The target is an autophagy-related protein from Mesangiospermae.

Target sequence: MKQKLISFKDEFSFGERLAESRDIVAKYPDRVPVIVERFSRSDLPDMEKRKYLVPKDMSVGQFIHILSSRLHLTPGKALFVFVKNTLPQTASLMDSVYGSYKDEDGFLYMCYSSEKTFG

Starting binder sequence: MKIKKILKKIIEMEELLEKIAELLMNGGSPSEEVFELYQKLKDLLDEDDDDDEDDEFYKEFKKEIKEQLFELIDDYLEWN

Structure prediction before any mutation:
Amino acid sequence: MKQKLISFKDEFSFGERLAESRDIVAKYPDRVPVIVERFSRSDLPDMEKRKYLVPKDMSVGQFIHILSSRLHLTPGKALFVFVKNTLPQTASLMDSVYGSYKDEDGFLYMCYSSEKTFG
Amino acid sequence: MKIKKILKKIIEMEELLEKIAELLMNGGSPSEEVFELYQKLKDLLDEDDDDDEDDEFYKEFKKEIKEQLFELIDDYLEWN
């Protein structure tokens, strides 16, 4: 049985998350606030850090590559990163993904897995 | 010849790391420029060639450079 970590939303109230995201967006207008968490059924390791302040002009593909290196994945190991159960286009900018998929609390939530979510 | 090859790679890795640090400290650098240097250094660190085979100093050096690179990227992408 996999050890279950407390998700960011379970650890902090909506008000706390909203206040933090508003402060961060005001302080860093060229960045977007992102929460990256492991898909609960994935066999990938948990990351040490889940809170990222990502340059708006970084592509999704560039960000995924950095996450893959941080997880110490071999070049052939697949890493899939989801936003609201959708695989974003790797050529999209993080600013575009943030604008389209940010949560009501002001954070963009991304979740990673070793597999596409199929039955 | 093996020693000269390793020294050249060490110098290149240190120069790339220094340039990445400079870009990140100056702020405002385009993400493409930062990522291009990141990828070059990552490729050198991930090379699987004979130079790694018998040289524990070089293996430890690459591990240290990789840790410094991750620290720079953490500073770049995390709350400051």
């Amino acid at each position: 049985m996999k050890q279950k970590l407390i998700s960011f939303k379970d650890e902090f109230s909506f008000g706390e998350r909203l206040a933090e995201s508003r402060d961060i967006v005001a302080k860093y207008p060229d960045r977007v606030p992102v929460i990256v968490e492991r898909f609960s059924r994935s066999d990938l390791p948990d990351m040490e850090k889940r809170k990222y302040l990502v340059p708006k002009d970084m592509s999704v593909g560039q960000f995924i590559h950095i996450l893959s290196s941080r997880l110490h994945l071999t070049p052939g190991k697949a890493l899939f990163v989801f936003v609201k159960n959708t695989l974003p286009q790797t050529a999209s900018l993080m600013d575009s993904v943030y604008g389209s998929y940010k949560d009501e609390d002001g954070f963009l939530y991304m979740c990673y897995s070793s597999e596409k979510t199929f039955g | 010849m093996k020693i000269k090859k390793i020294l050249k790679k060490i110098i290149e890795m240190e120069e790339l790391l220094e340039k990445i640090a400079e870009l990140l400290m100056n702020g405002g650098s385009p993400s493409e420029e930062v990522f291009e240097l990141y990828q070059k250094l990552k490729d050198l660190l991930d090379e699987d060639d004979d130079d790694d085979e018998d040289d524990e100093f070089y293996k430890e050096f690459k591990k240290e450079i990789k840790e410094q690179l991750f620290e720079l990227i953490d500073d770049y992408l995390e709350w400051n």

All structures and binding changes here are computed predictions, not laboratory measurements.

## Step 1

Problem: State how three binder mutations alter the interaction: E to N at position 32, Y to F at 38 and K to R at 59.

Solution: The predicted interaction is essentially unaltered. N32 keeps the hydrogen bond to target Q62, and residue 59 makes no lasting contact. F38 loses a hydrogen bond to target S69 but still rests against I66, suggesting the hydroxyl is dispensable. Only improvements carry forward, so the start remains the working design.

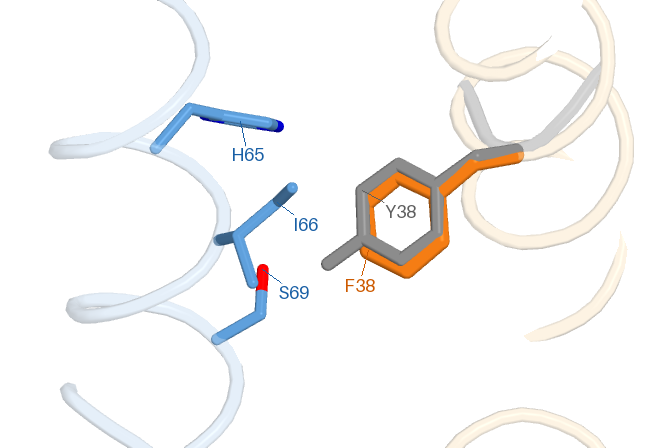
Y to F at position 38 (old side chain gray, new orange), with target H65, I66 and S69 (blue). Here and below, any dashes link polar atoms that lie close in one sampled model; the discussion ignores those that don't recur across predictions.

## Step 2

Problem: Estimate whether D to N at position 74, Y to N at 76 and E to R at 78 improve, impair or maintain binding.

Solution: They likely impair predicted binding severely, leaving no reliable pose. D74 formed a salt bridge with target R70, and E78 with K49 and R70, while Y76 lay against target R31 and P55. Losing both acids and the ring plausibly undermines this patch.

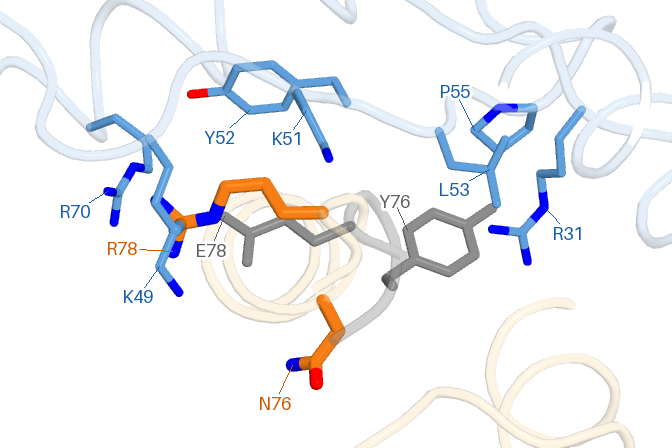
E to R at position 78 and Y to N at 76, with target R31, K49, P55 and R70.

## Step 3

Problem: With Y to H at position 38, Q to K at 39 and K to A at 42, is binding diminished or undiminished?

Solution: Predicted binding is diminished, and the pose becomes uncertain. Y38 touched target I66 and S69, Q39 hydrogen-bonded to target H65, and K42 grazed target S69. The smaller, more polar histidine may cover hydrophobic I66 poorly.

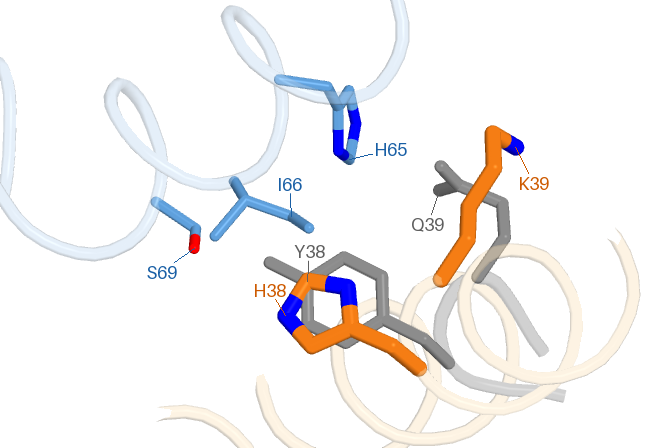
Y to H at position 38 and Q to K at 39, with target H65, I66 and S69.

## Step 4

Problem: Should I expect D to E at position 49 and E to P at 78 to leave binding intact, or change it?

Solution: Expect a change for the worse, with no dependable pose. Binder D49 had no stable contact, so suspicion falls on proline, which cannot replace E78's salt bridges to target K49 and R70.

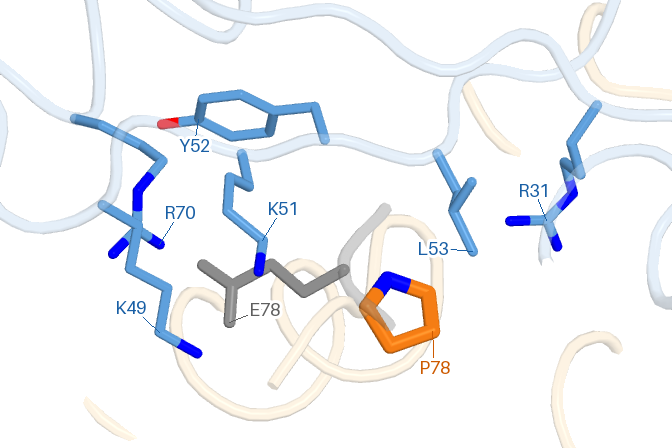
E to P at position 78, with target K49, Y52 and R70.

## Step 5

Problem: Would L to E at position 77, E to K at 78 and W to F at 79 make the binder better?

Solution: Probably not; predicted binding is far worse, and placement is uncertain. L77 nestled against target F63 and I66, a poor environment for a charge. K78 may repel target K49. W79 filled a pocket including target I24, P33, L53 and F107 and hydrogen-bonded to E20; phenylalanine is smaller and lacks that donor.

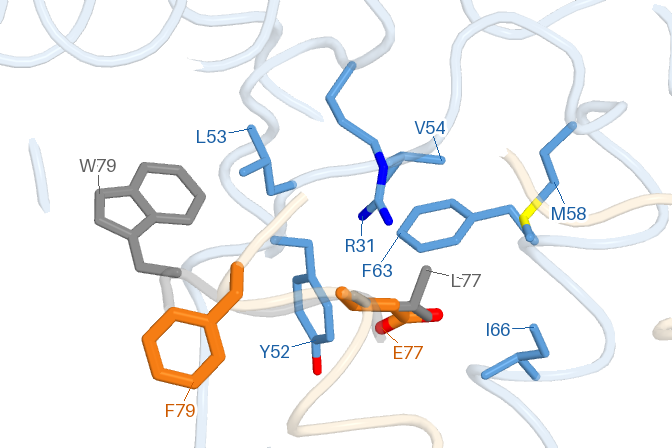
W to F at position 79 and L to E at 77, overlaid on the earlier pose, with target L53, F63 and I66.

## Step 6

Problem: State how Y to F at position 38, K to Q at 66 and F to D at 70 alter the interaction.

Solution: The predicted interaction is enhanced. Binder F70 leaned on target S69 and H72; D70 instead forms a salt bridge with target R70 and a hydrogen bond with H72. That polar match may explain the gain, although binder E78 loses its bridge to R70. F38 contacts target I66 and S69, while Q66 only brushes the target. This becomes the working design.

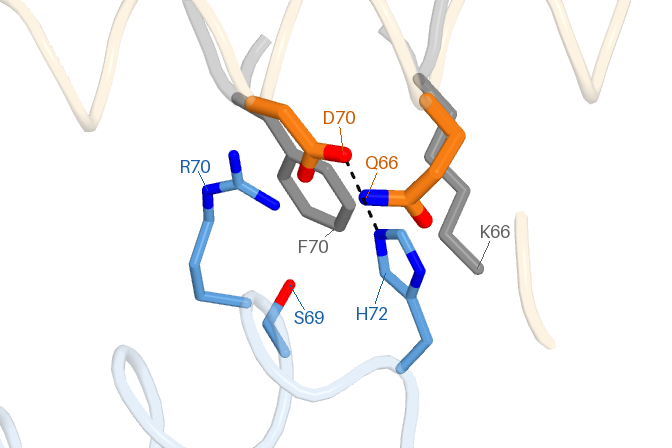
F to D at position 70 and K to Q at 66, with target S69, R70 and H72.

## Step 7

Problem: Estimate the effect of P to I at position 30, E to Q at 32 and Y to F at 76.

Solution: They likely impair predicted binding. I30 gains contact with target M58, but F76 and S31 lose theirs. Q32 drops the hydrogen bond to target Q62, and S31 loses its backbone bond to target D57. These losses may outweigh the new packing.

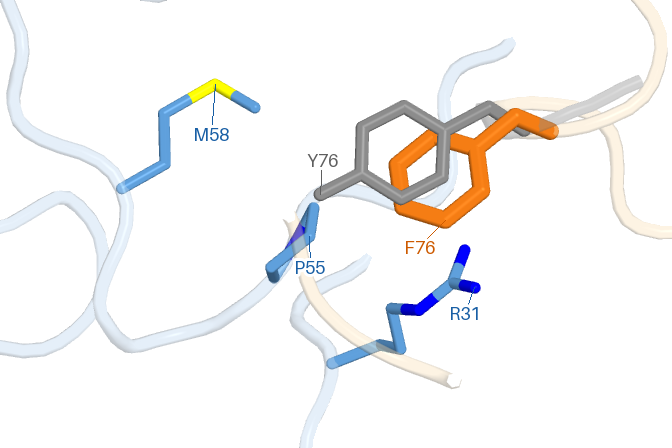
Y to F at position 76, with target R31, P55 and M58.

## Step 8

Problem: With K to T at position 42, D to R at 74 and Y to N at 76, is binding diminished or undiminished?

Solution: Predicted binding is greatly diminished. R74 puts a positive charge beside target R70, which loses both salt bridges. N76 keeps the backbone bond to target R31 but lacks the ring's packing. A new hydrogen bond from T42 to target H65 apparently cannot compensate.

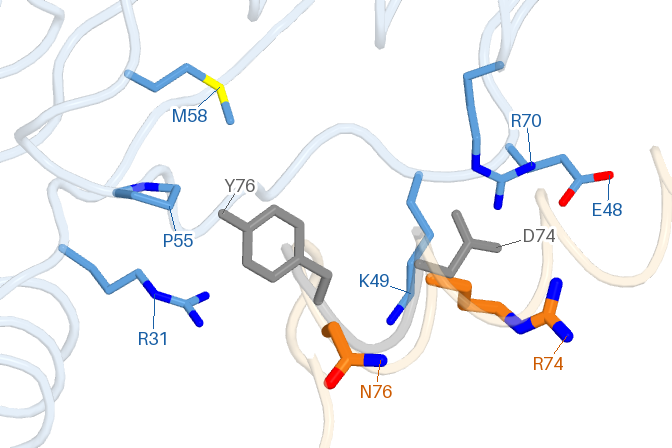
Y to N at position 76 and D to R at 74, with target R31, P55 and R70.

## Step 9

Problem: Should I expect F to V at position 38, D to F at 74 and L to A at 77 to change binding?

Solution: Expect a large change for the worse, without a trustworthy pose. Phenylalanine cannot form D74's salt bridge to target R70. Smaller side chains probably also sacrifice F38's packing against target I66 and L77's against target Y52 and F63.

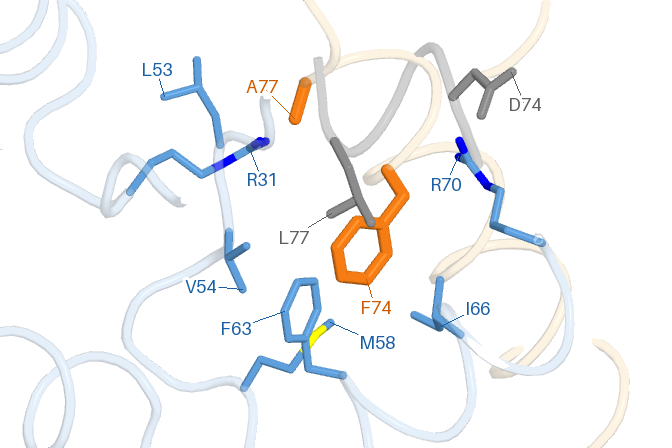
L to A at position 77 and D to F at 74, with target F63, I66 and R70.

## Step 10

Problem: Would F to L at position 35, L to S at 77 and E to D at 78 make the binder better?

Solution: Probably not; modelled binding looks far worse, and the pose is unresolved. F35 covered target Q62, H65 and I66, and leucine offers less surface. Polar serine seems ill suited to target Y52 and F63, and the shorter D78 may miss target K49.

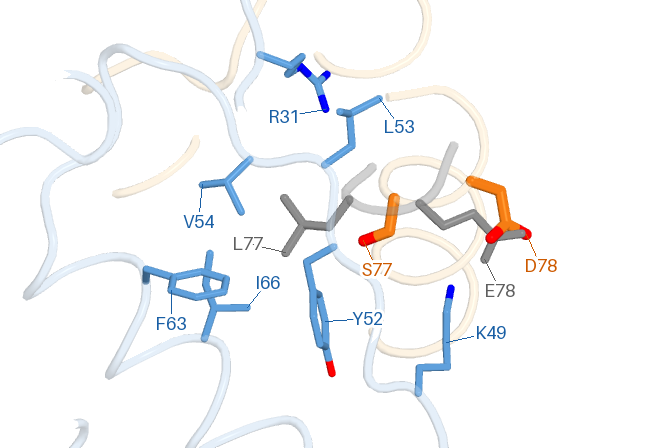
L to S at position 77 and E to D at 78, overlaid on the earlier pose, with target K49, Y52 and F63.

## Step 11

Problem: State how D to A at position 46 and E to R at 64 alter the interaction.

Solution: The predicted interaction is diminished. Neither position holds a steady contact before or after. Binder S31 loses its hydrogen bonds to target D57, but the contacts offer no direct link to these mutations.

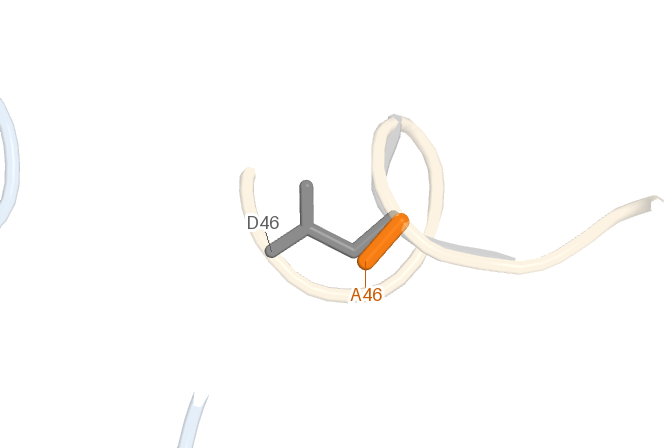
D to A at position 46, with the old binder overlaid on the new pose and no target residue near enough to draw.

## Step 12

Problem: Estimate the effect of Q to N at position 39, K to E at 42 and N to Q at 80.

Solution: They likely impair predicted binding. E42 gains hydrogen bonds to target H65 and S69, but the shorter N39 loses its bond to H65, and S31 again lets go of target D57, perhaps a poor trade. Residue 80 stays unengaged.

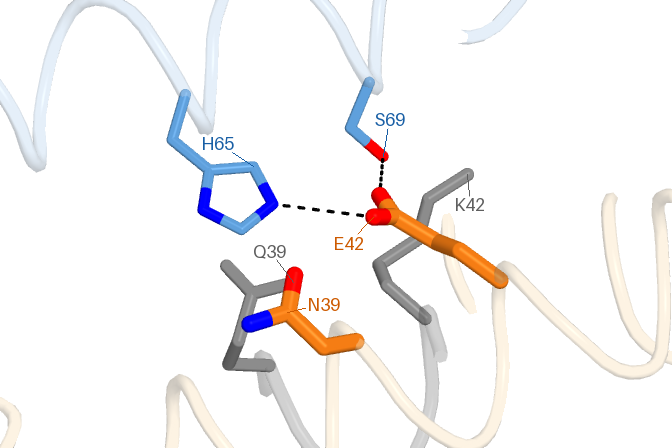
K to E at position 42 and Q to N at 39, with target H65 and S69.

## Step 13

Problem: With D to W at position 70 and D to Q at 74, is binding diminished or undiminished?

Solution: Predicted binding is sharply diminished. Both new side chains touch target R70, and W70 also reaches target I66 and S69, but neither forms a salt bridge. E78's bridge to target K49 disappears too. Packing seems a poor substitute for charge pairing here.

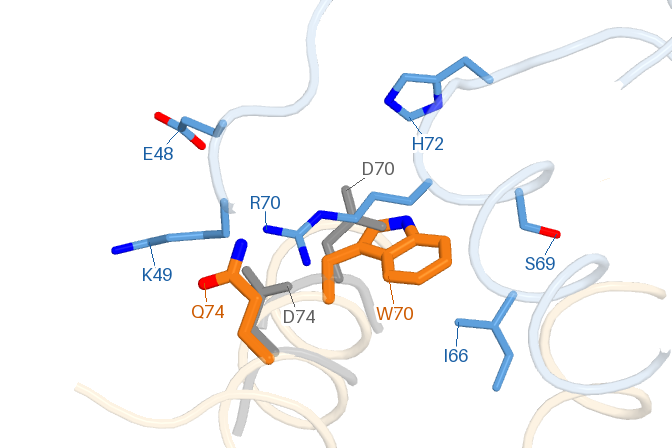
D to W at position 70 and D to Q at 74, with target I66, S69 and R70.

## Step 14

Problem: Should I expect I to L at position 20 and S to T at 31 to leave binding intact, or change it?

Solution: Expect a change for the better. Binder residue 20 makes no lasting contact. T31 keeps serine's side-chain hydrogen bond to target D57 and contact with M58, though not the backbone bond. The benefit may be indirect: F38 now reaches target H65, and Q66 hydrogen-bonds to target S69. Both mutations join the working design.

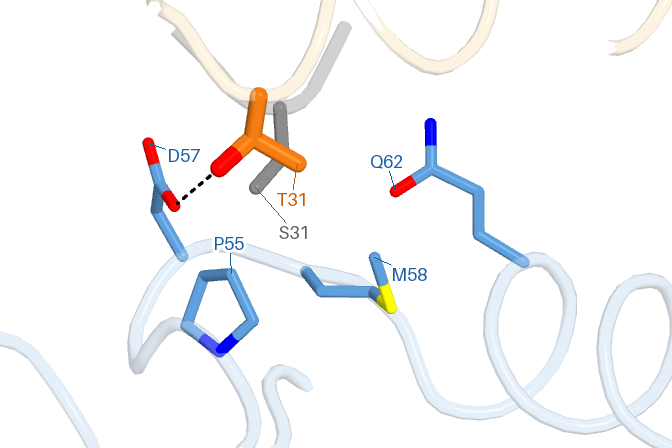
S to T at position 31, with target P55, D57 and M58.

## Step 15

Problem: Would L to I at position 24, Q to K at 39 and E to K at 71 make the binder better?

Solution: Probably, yes; predicted binding improves. Binder residue 39 only grazes target H65 before and after, and the other two have no stable partners, so the contacts do not explain the gain. All three join the working design.

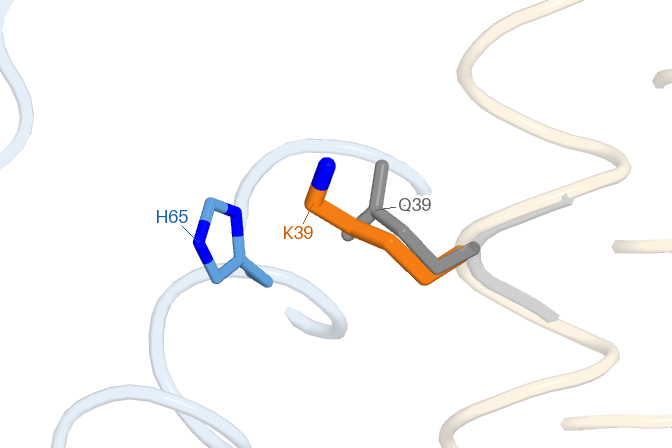
Q to K at position 39, with target H65.

## Step 16

Problem: State how I to V at position 11, D to A at 46 and E to P at 78 alter the interaction.

Solution: The predicted interaction is diminished. Residue 11 stays unengaged, while A46 loses aspartate's contact with target P75. P78 takes over L77's backbone bond to target L53 but forfeits the salt bridge to target K49, a plausible cost, as in step 4.

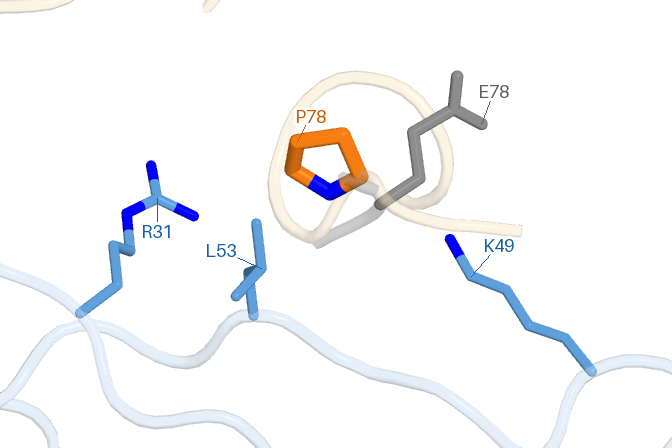
E to P at position 78, with target R31, K49 and L53.

## Step 17

Problem: Estimate the effect of F to L at position 38, Q to L at 66 and L to V at 77.

Solution: They likely impair predicted binding severely, and no convincing pose emerges. L66 cannot make glutamine's hydrogen bond to target S69. L38 lacks the ring that spanned target H65, I66 and S69, and the shorter V77 may fit poorly beside target Y52.

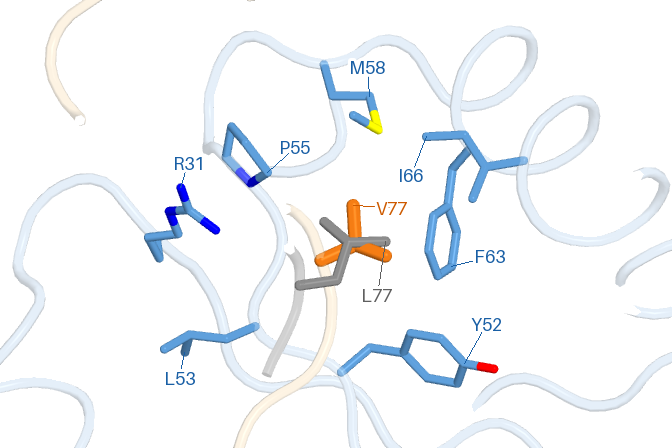
L to V at position 77, with target Y52, L53 and F63.

## The final design

The best design comes from step 15, includes the mutations of steps 6 and 14, and is predicted to bind far better than the start.

Final sequence: MKIKKILKKIIEMEELLEKLAELIMNGGSPTEEVFELFKKLKDLLDEDDDDDEDDEFYKEFKKEIQEQLDKLIDDYLEWN

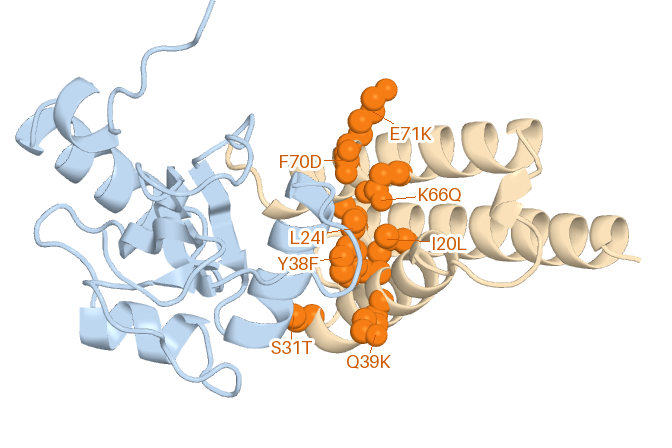
The final complex, with the target pale blue, the binder pale orange and side chains that differ from the start as orange spheres.

The predictions favor a binder tail with Y76 against target P55, L77 against target Y52, and W79 in the hydrophobic pocket, hydrogen-bonded to target E20. Backbone bonds to target R31 and L53 hold this tail in place. They also favor acids at binder positions 70 and 74 for target R70, and at 78 for target K49.

On the binder's second helix, the favored pattern is aromatic rings at 35 and 38 over target H65 and I66, a small hydroxyl side chain at 31 for target D57, and a hydrogen-bonding group at 32 for target Q62.

The predictions argue against removing or reversing the three acidic charges, placing proline at 78, or making the hydrophobic anchors smaller or more polar. Because the mutations came in groups, each position's role remains an inference.